# Fitting an antibody to the strands of Tsr0549

How does an antibody grip a surface that mixes oily side chains with charged ones? On Tsr0549, a protein from Thermosynechococcus, the site runs mostly along β-strands, where aromatic and aliphatic groups sit among arginines, glutamines and a few acids. A binder must cover the nonpolar parts without stranding polar groups away from water or a partner.

Target sequence: MSIQLSKRRECGGTWVVDVDLGRSPTAEELATLAQRYGGRCRQFQQLVWLDLPSGRITASLRLSRLTMRLGDKTLEAAIIADLQQLAEGAVVTCGMDV

Starting antibody Fv: VH: QVQLQESGPGLVKPSETLSLTCTVSGGSVSNDFQFNGWIRQPPGKGLEWIGSIVAGFILLYNPSLKSRVTISVDTSKNQFSLKMNSMTAADTAVYYCARLGITFLDDSSDDPDLEFDYWGQGTLVTVSS VL: QSALTQPPSVSGAPGQRVAISCTGSSANPGAFTDFHWYQQLPRTAPKLLIYGKDKRASGVPDRFSGSQSGTSASLVITGLQPEDEADYFCQSYDNSIDSFVFGTGTKVTVL

Predicted starting complex, target first:
């Protein structure tokens, strides 16, 4: 399932990207994403914040939407690609004997 | 510096829907670390949390009220709103909008501090019998 | 069912010490986050007084202090002043019901 994107510029020049994954992310998926980019997760109930070196991602474990506030376009593009793969559910079902 | 101001009708008929709006100044309704929400207080009684919105899209509701409550945001006006269906005399109260801040402790495994640091003046809503 | 219980009232003369208890009713003492306290003067909105168990909010006199042990918290006012006559509420988040919860409230009367 393809992600849907909406991009806008906030006061102060920060790009904001809203991403719809088509499903809610898991805490493990968000933690893996944070670790890949040298960040950390903080969580309260369904809310998860990914604190990254160049910005922050705000997500929910119960909603398909998340918001990215990143100051690095290369990092943004890399994370969008990872989110697209996550939304497609990078499924390894080939060779299953059942 | 952050200020919250409630607006809406002070009188609601039984079975009708309450509609209140909170206007925020000195801050943003879509802030990632702040819950913008509603708390009520019946005359001479305690406080009850109704619900909150975080980051402009993440909704938390008091489970006991969830079936009757809708919270929404209008970022262009820097406002958030409460609708509460099926009002009864038991819903007569002062309604506050409030902001809750999230503070994570140095130890990342601990729950954050969650306190309501800014409150509106409150608006009395009377449900006529 | 999770609720925060406070005494309905306490009283003291000026200069005395009063204490207000706040107790979670949940069977799971780990269900509650840190406790916070609010002062509500007559006909006004609540104001944050103590947060994170024992930290005073900006502008709060040091005669106000808070403490917490397990699911029980206490607000202590030393050197009670006439302007301290108000309602006081504790607050926490109850993870067992996914809700912010407030105490039943305590009226402090200065004699």
């Amino acid at each position: 399932m393809s992600i849907q994107l909406s991009k806008r510029r906030e006061c102060g020049g920060t790009w904001v990207v809203d991403v719809d994954l088509g499903r809610s992310p898991t805490a493990e998926e968000l933690a893996t994403l944070a670790q890949r980019y040298g960040g950390r997760c903080r969580q309260f109930q369904q809310l998860v914040w990914l604190d990254l070196p160049s910005g922050r991602i705000t997500a929910s474990l119960r909603l398909s939407r998340l918001t990215m506030r990143l100051g690095d376009k290369t990092l943004e593009a890399a994370i969008i690609a990872d989110l697209q793969q996550l939304a497609e559910g990078a499924v390894v079902t080939c060779g299953m004997d059942v | 510096q952050v200020q919250l101001q409630e607006s809406g009708p002070g009188l609601v008929k039984p079975s009708e829907t309450l509609s209140l709006t909170c206007t925020v100044s000195g801050g943003s309704v879509s802030n990632d670390f702040q819950f913008n929400g509603w708390i009520r207080q019946p005359p001479g009684k305690g406080l009850e949390w109704i619900g909150s919105i975080v980051a402009g899209f993440i909704l938390l509701y008091n489970p006991s009220l969830k079936s009757r409550v809708t919270i929404s945001v209008d970022t262009s006006k820097n406002q958030f709103s409460l609708k509460m269906n099926s009002m009864t005399a038991a819903d007569t109260a002062v309604y506050y909008c409030a902001r809750l801040g999230i503070t994570f402790l140095d130890d990342s495994s601990d729950d954050p501090d969650l306190e309501f640091d800014y409150w509106g003046q409150g608006t009395l809503v009377t449900v006529s019998s | 069912q999770s609720a925060l219980t406070q005494p309905p009232s306490v009283s003291g003369a000026p200069g005395q010490r009063v204490a207000i208890s706040c107790t979670g009713s949940s069977a799971n003492p780990g269900a509650f986050t840190d406790f916070h306290w609010y002062q509500q003067l007559p006909r006004t909105a609540p104001k944050l007084l103590i947060y994170g168990k024992d930290k005073r909010a900006s502008g709060v006199p040091d005669r106000f202090s808070g403490s917490q042990s397990g699911t029980s918290a206490s607000l202590v006012i030393t050197g009670l002043q006439p302007e301290d006559e108000a309602d006081y509420f504790c607050q926490s988040y109850d993870n067992s019901i996914d809700s912010f919860v407030f105490g039943t409230g305590t009226k402090v009367t200065v004699l």

H: marks heavy-chain residues and L: light-chain residues, while unprefixed residues belong to the target. Numbering is sequential along each chain. All structures and binding outcomes here are computer predictions, with nothing measured. Each candidate is built from the current lead, initially the starting Fv, and compared with it.

## The hydrophobic centre and its rim

H:Phe33 rests on Trp49 and Arg56, and H:Phe57 on Leu63 and Arg65. What is the expected affinity change for the candidate with H:p.Phe33Leu and H:p.Phe57Asp?

Result: A predicted decrease. H:Leu33 keeps Arg56 but loses Trp49. H:Asp57 forms a salt bridge with Arg65, while H:Asp32 loses its own with Arg56. The new ion pair apparently cannot repay these losses.

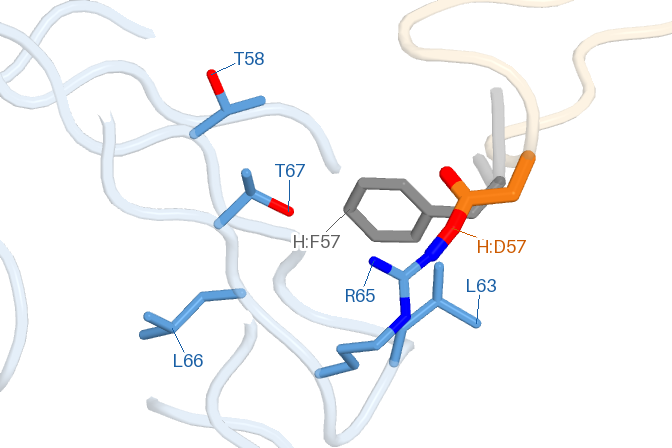
H:p.Phe57Asp near Leu63 and Arg65, with the old side chain gray, the new one orange and target residues blue, as in all close-ups. The close-ups each come from a single predicted structure, whose polar contacts are dashed; some don't hold up in repeat predictions, and the text doesn't count them.

H:Leu60 touches Gln46 and Leu47, H:Leu114 touches Phe44, and L:Asn95 hydrogen-bonds to Gln45. What is the expected binding outcome of H:p.Leu60Ser, H:p.Leu114Gln and L:p.Asn95Phe?

Result: Probably much diminished binding. The complex cannot be modelled reliably. Making both leucines polar may uncover the hydrophobic patch, though no single replacement can be blamed.

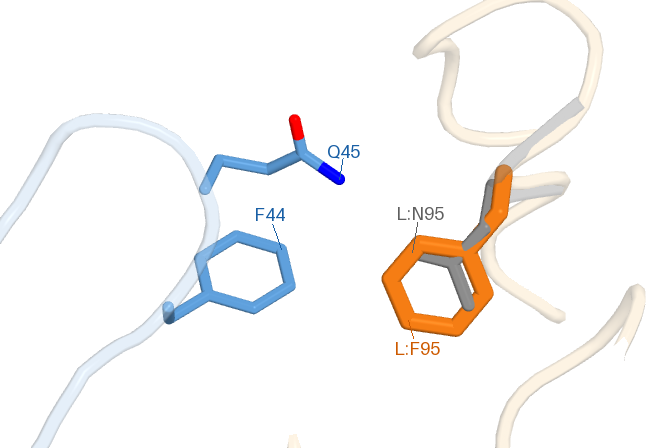
L:p.Asn95Phe beside Phe44 and Gln45, overlaid on the earlier pose.

H:Phe35 covers Phe44 and Leu47, while H:Phe33 lies on Trp49 and Arg56, and H:Phe57 on Leu63 and Arg65. Is a candidate with H:p.Phe33Val, H:p.Phe35Glu and H:p.Phe57Val predicted to improve on the current lead?

Result: No, a step backward, and its placement is uncertain. Losing three rings likely removes considerable packing surface, and glutamate suits a nonpolar patch poorly.

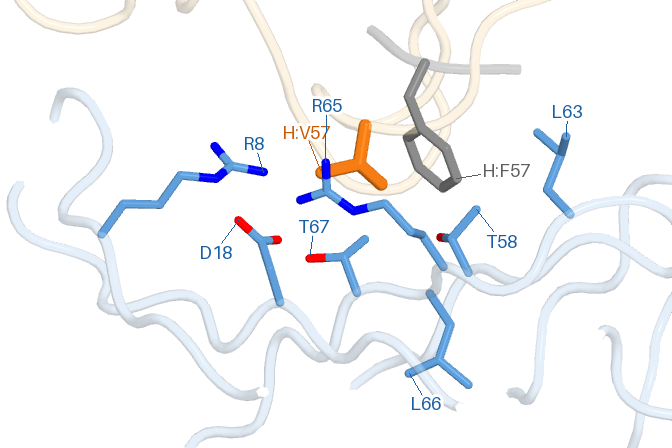
H:p.Phe57Val with Thr58, Leu63, Arg65 and neighbouring target residues.

H:Val54 meets Leu47, and nearby H:Phe57 meets Leu63 and Arg65. What affinity change is expected from H:p.Val54Phe with H:p.Phe57Asp?

Result: A predicted decrease. No dependable binding geometry emerges. The aspartate may again sacrifice useful packing, and the added ring may not fit the valine's space.

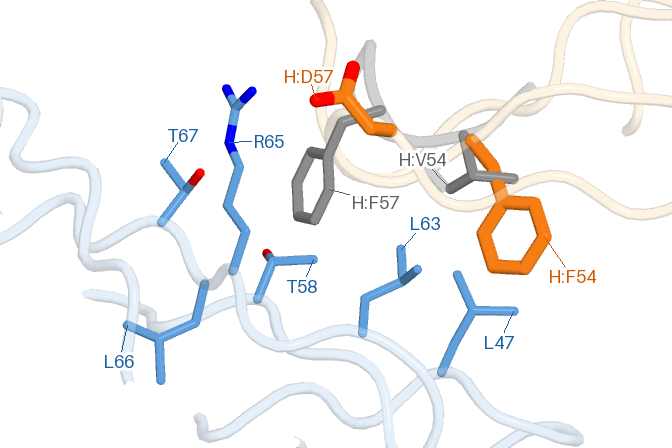
H:p.Val54Phe and H:p.Phe57Asp near Leu47, Leu63 and Arg65, superimposed on the earlier pose.

## Around Trp49 and Arg56

H:Asp32 forms salt bridges with Arg56 and Arg69, a hydrogen bond with Thr58 and a backbone hydrogen bond with Trp49. H:Phe104 lies against Arg42 and Trp49. What is the expected binding outcome of H:p.Asp32Asn with H:p.Phe104Leu?

Result: Probably diminished binding, with the pose left in doubt. Asparagine has aspartate's shape but no charge for the arginines, and leucine lacks a flat face for Trp49. Either could be responsible.

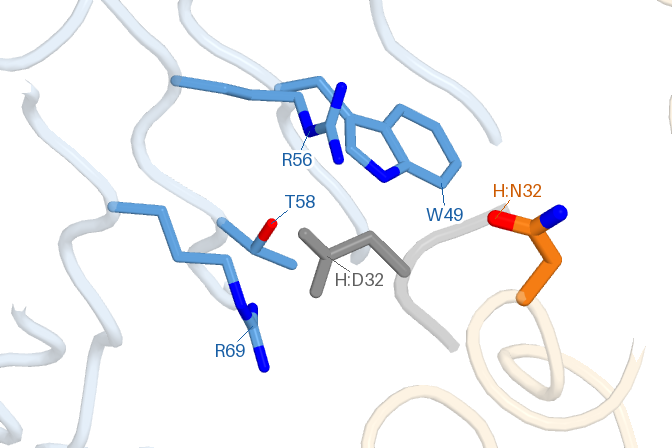
H:p.Asp32Asn among Trp49, Arg56, Thr58 and Arg69, laid onto the earlier pose.

H:Phe33 contacts Trp49 and Arg56, H:Ile58 contacts Gln46, Leu47 and Ser60, and L:Asn95 bonds to Gln45. Are H:p.Phe33Tyr, H:p.Ile58Val and L:p.Asn95Arg together predicted to beat the current lead?

Result: Yes, a large improvement, and all three replacements carry forward. H:Tyr33 keeps both ring contacts and adds a hydrogen bond to Asp51. H:Val58 lets go of Ser60 only, and L:Arg95 makes no lasting target contact. The tyrosine hydroxyl is a plausible source of the gain, but it is not tested alone.

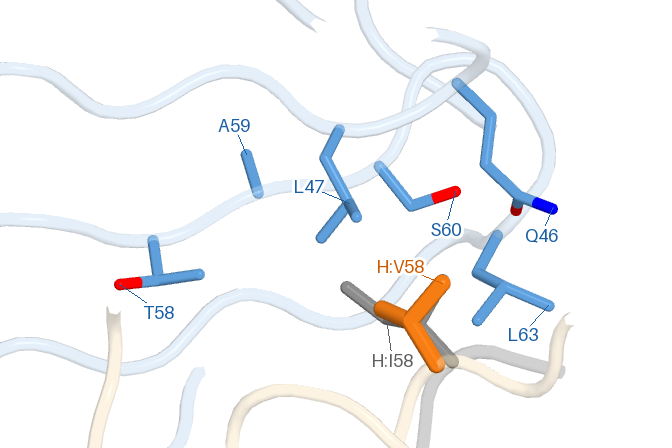
H:p.Ile58Val near Gln46, Leu47 and Ser60.

H:Ser30 grazes Glu10 and Arg69, H:Asp32 pairs with Arg56 and Arg69, and H:Val54 touches Leu47. What is the expected affinity change for H:p.Ser30Arg, H:p.Asp32Gly and H:p.Val54Gly?

Result: A large predicted decrease. The antibody finds no convincing position. Removing an acid and adding a base near arginines is likely unfavorable, and glycine leaves nothing to cover Leu47.

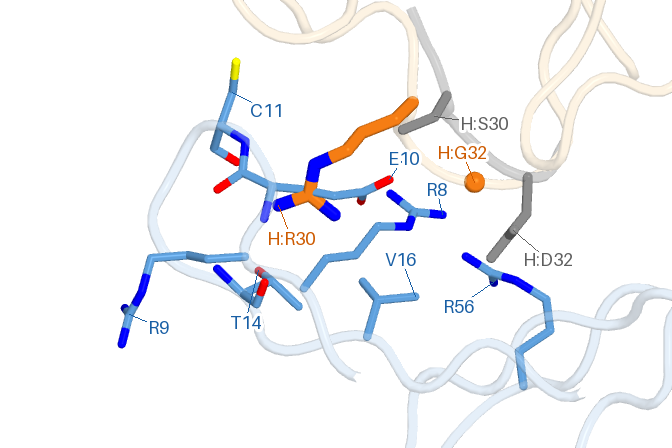
H:p.Ser30Arg and H:p.Asp32Gly near Arg8, Glu10 and Arg56, placed on the earlier pose.

## The heavy-chain loops and the light-chain edge

H:Phe35 spans Phe44, Leu47 and Trp49, H:Asn36 has no steady target partner, and L:Asp98 brushes Gln45. What binding outcome is expected from H:p.Phe35Leu, H:p.Asn36Trp and L:p.Asp98Lys?

Result: Probably diminished binding. Neither H:Leu35 nor H:Trp36 holds a target contact, and L:Lys98 sits near the like charge of Arg62. Lost packing and repulsion may both contribute.

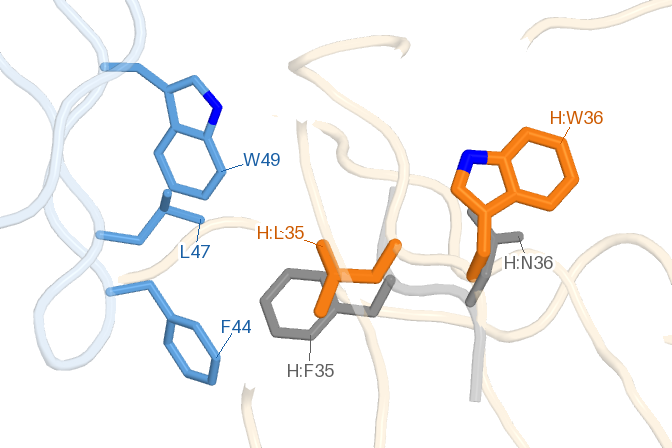
H:p.Phe35Leu and H:p.Asn36Trp with Phe44, Leu47 and Trp49.

H:Val54 touches Leu47; H:Phe57 touches Thr58, Leu63 and Arg65; and H:Phe104 touches Arg42, Gln43 and Trp49. Is the candidate with H:p.Val54Asn, H:p.Phe57Tyr and H:p.Phe104Asn predicted to be an improvement?

Result: No, a long step backward, without a trustworthy pose. Small polar amides are probably poor covers for Leu47 and Trp49. The tyrosine's own effect cannot be separated.

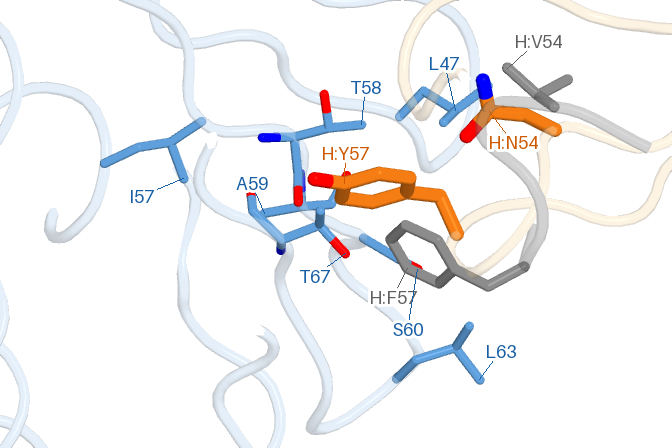
H:p.Val54Asn and H:p.Phe57Tyr near Leu47, Thr58 and Leu63, overlaid on the earlier pose.

H:Tyr33 engages Trp49, Arg56 and Asp51, H:Ser28 has no regular contact, and L:Asp98 just reaches Gln45. What is the expected affinity change for H:p.Ser28Leu, H:p.Tyr33His and L:p.Asp98Ser?

Result: A large predicted decrease. H:His33 touches and hydrogen-bonds to Arg56 but loses Trp49 and Asp51. H:Leu28 only skims Glu10 and Cys11, and L:Ser98 remains marginal at Gln45. Histidine may be too short to do tyrosine's job.

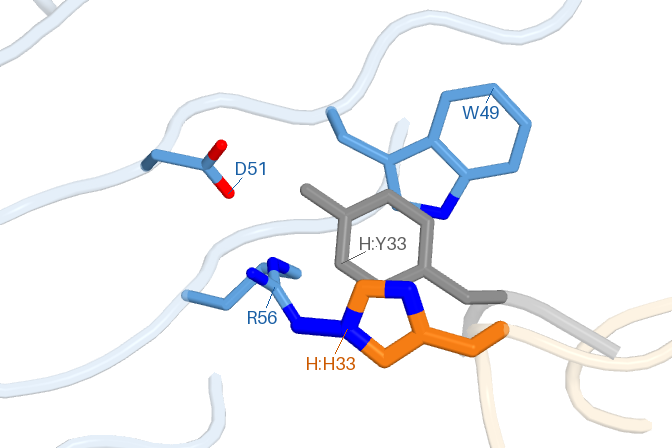
H:p.Tyr33His beside Trp49, Asp51 and Arg56.

H:Phe57 lies across Thr58, Leu63 and Arg65, H:Gly101 makes no consistent contact, and L:Asp98 grazes Gln45. What is the expected binding outcome of H:p.Phe57Gly, H:p.Gly101Arg and L:p.Asp98Lys?

Result: Probably much diminished binding. H:Gly57 scarcely meets Leu63, H:Arg101 finds no partner, and L:Lys98 still only grazes Gln45. The antibody shifts, gaining backbone hydrogen bonds to Arg40 while H:Asp32 loses packing against its arginines. The missing ring may have helped hold it in register.

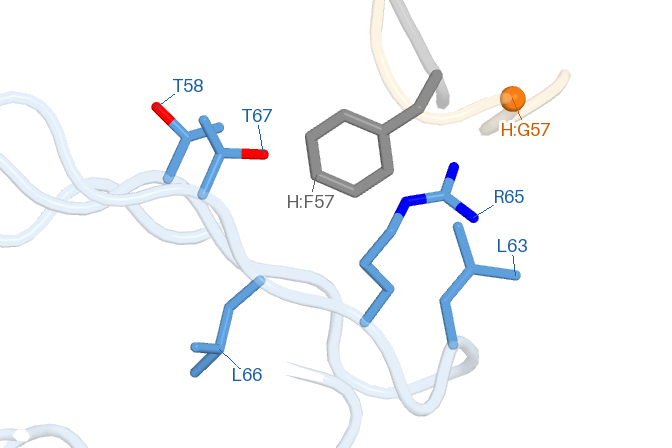
H:p.Phe57Gly near Thr58, Leu63 and Arg65.

Beside H:Phe57, with its contacts to Thr58, Leu63 and Arg65, H:Val58 meets Gln46 and Leu47, and H:Leu59 brushes Gln46. Are H:p.Phe57Asp, H:p.Val58Ile and H:p.Leu59Ala predicted to improve on the current lead?

Result: No, a major step backward. H:Asp57 hardly reaches Leu63 and forms no salt bridge this time. H:Ile58 trades Leu47 for Leu63, and H:Ala59 falls out of contact. The pose moves, and H:Asp32 loses its bonds to Trp49 and Arg56. Again, H:Phe57 may help position the whole binder.

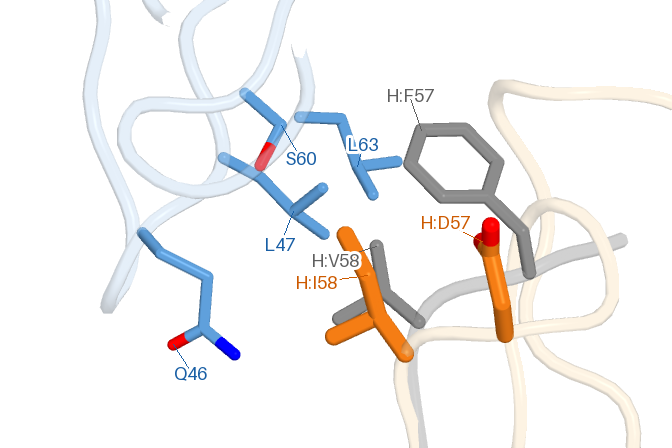
H:p.Phe57Asp and H:p.Val58Ile near Gln46, Leu47 and Leu63, with the old binder laid onto the new pose.

## Along Phe44, Gln45 and Gln46

H:Gly56 has no steady target contact, and L:Asp98 lies at the fringe of Gln45. What is the expected affinity change for H:p.Gly56Leu with L:p.Asp98Glu?

Result: A predicted increase, making this candidate the current lead with both replacements kept. L:Glu98 forms a salt bridge with Arg62 and a hydrogen bond to Gln45, while L:Tyr93 loses its bond to that glutamine. H:Leu56 lightly touches Arg8 and Glu10. Glutamate's extra methylene likely brings the charge within reach, although the leucine may also contribute.

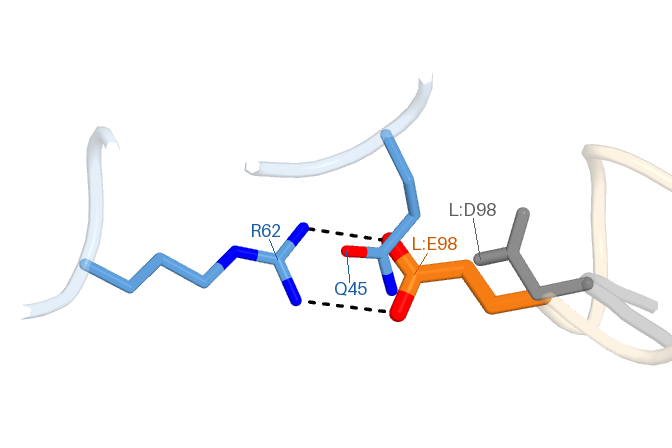
L:p.Asp98Glu with Gln45 and Arg62.

H:Ala55 sits against Thr58, and H:Leu60 against Gln46. What is the expected binding outcome of H:p.Ala55His with H:p.Leu60Phe?

Result: Probably much diminished binding. H:His55 keeps Thr58, and H:Phe60 moves onto Gln45 and Leu47. Elsewhere, L:Glu98 cedes its Gln45 bond to L:Tyr93, H:Ile102 loses Phe44, and H:Asp32 packs less against Arg56. The extra bulk may displace well-fitted neighbours.

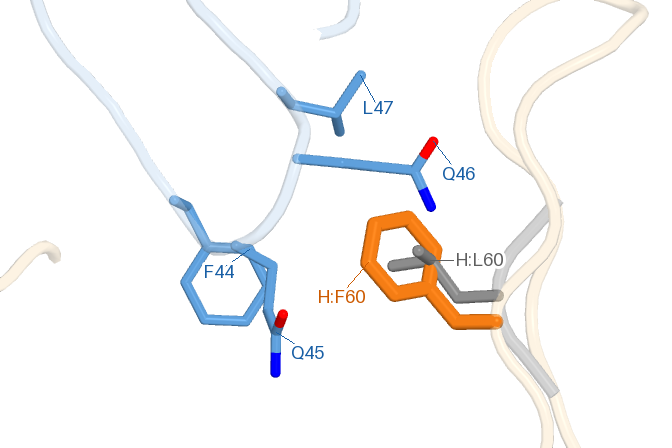
H:p.Leu60Phe alongside Phe44, Gln45, Gln46 and Leu47.

H:Phe35 covers Phe44, Leu47 and Trp49, and H:Phe104 covers Arg42, Gln43 and Trp49. Is a candidate with H:p.Phe35Trp and H:p.Phe104Tyr predicted to be an improvement?

Result: No, a large step backward. H:Trp35 retains all three partners, but H:Tyr104 exchanges Arg42 and Gln43 for Arg56. H:Asp32 loses its Arg56 salt bridge and its backbone bond to Trp49. The larger side chains may crowd this network even though both remain aromatic.

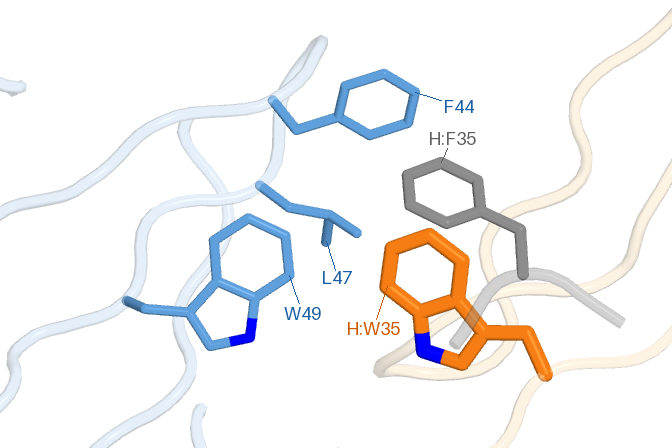
H:p.Phe35Trp against Phe44, Leu47 and Trp49.

H:Phe35 rests on Phe44, Leu47 and Trp49, while H:Leu60 touches Gln46. What affinity change is expected from H:p.Phe35Leu with H:p.Leu60Phe?

Result: A predicted decrease. H:Leu35 again loses steady contact, while H:Phe60 reaches Phe44, Gln45 and Gln46, and H:Ile102 parts from Phe44. New hydrogen bonds appear at Glu10 and Gln46, but these and the relocated ring seem not to replace the central packing.

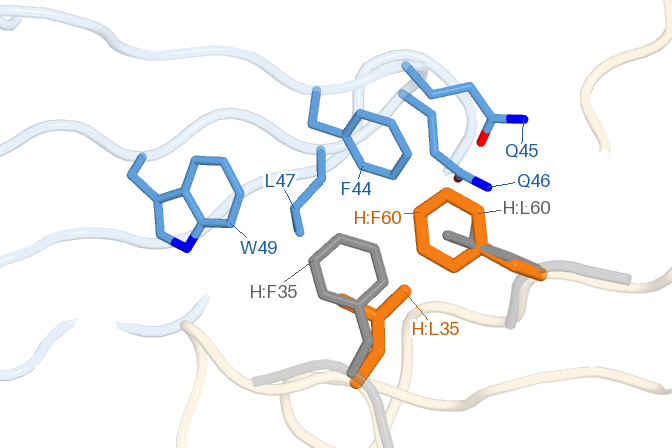
H:p.Phe35Leu and H:p.Leu60Phe with Phe44, Gln45, Gln46, Leu47 and Trp49.

## What this target wants

The best design overall carries H:p.Phe33Tyr, H:p.Gly56Leu, H:p.Ile58Val, L:p.Asn95Arg and L:p.Asp98Glu. It is predicted to bind far better than the starting Fv, through a confidently modelled interface.

Final sequence: VH: QVQLQESGPGLVKPSETLSLTCTVSGGSVSNDYQFNGWIRQPPGKGLEWIGSIVALFVLLYNPSLKSRVTISVDTSKNQFSLKMNSMTAADTAVYYCARLGITFLDDSSDDPDLEFDYWGQGTLVTVSS VL: QSALTQPPSVSGAPGQRVAISCTGSSANPGAFTDFHWYQQLPRTAPKLLIYGKDKRASGVPDRFSGSQSGTSASLVITGLQPEDEADYFCQSYDRSIESFVFGTGTKVTVL

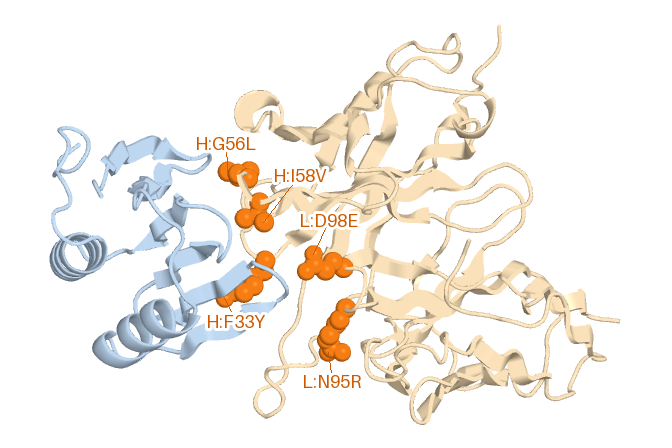
The whole final complex, with the target pale blue, the binder pale orange and side chains that differ from the start as orange spheres.

Because replacements come in groups, the preference at any one position is an inference. The predictions favor a closely fitted nonpolar cover over Phe44, Leu47 and Trp49. Phenylalanines at H:35 and H:104 provide it, supported by H:Val54, H:Val58, H:Ile102 and H:Leu114. H:Phe57 extends the cover to Leu63 and Arg65, with H:Leu60 against Gln46.

Around this core, they favor polar groups that reach specific partners: H:Asp32 for Arg56, Arg69 and Thr58; H:Tyr33 for Asp51, with its ring on Trp49 and Arg56; and L:Glu98 for Arg62 and Gln45.

They disfavor removing the charge at H:32, placing lysine near Arg62, and trading the contact rings for small or charged side chains. Extra bulk at H:35, H:55, H:60 or H:104 also appears only in candidates predicted to bind less well. On this surface, the predictions favor adding polar contacts at the edges while preserving the fit of the centre.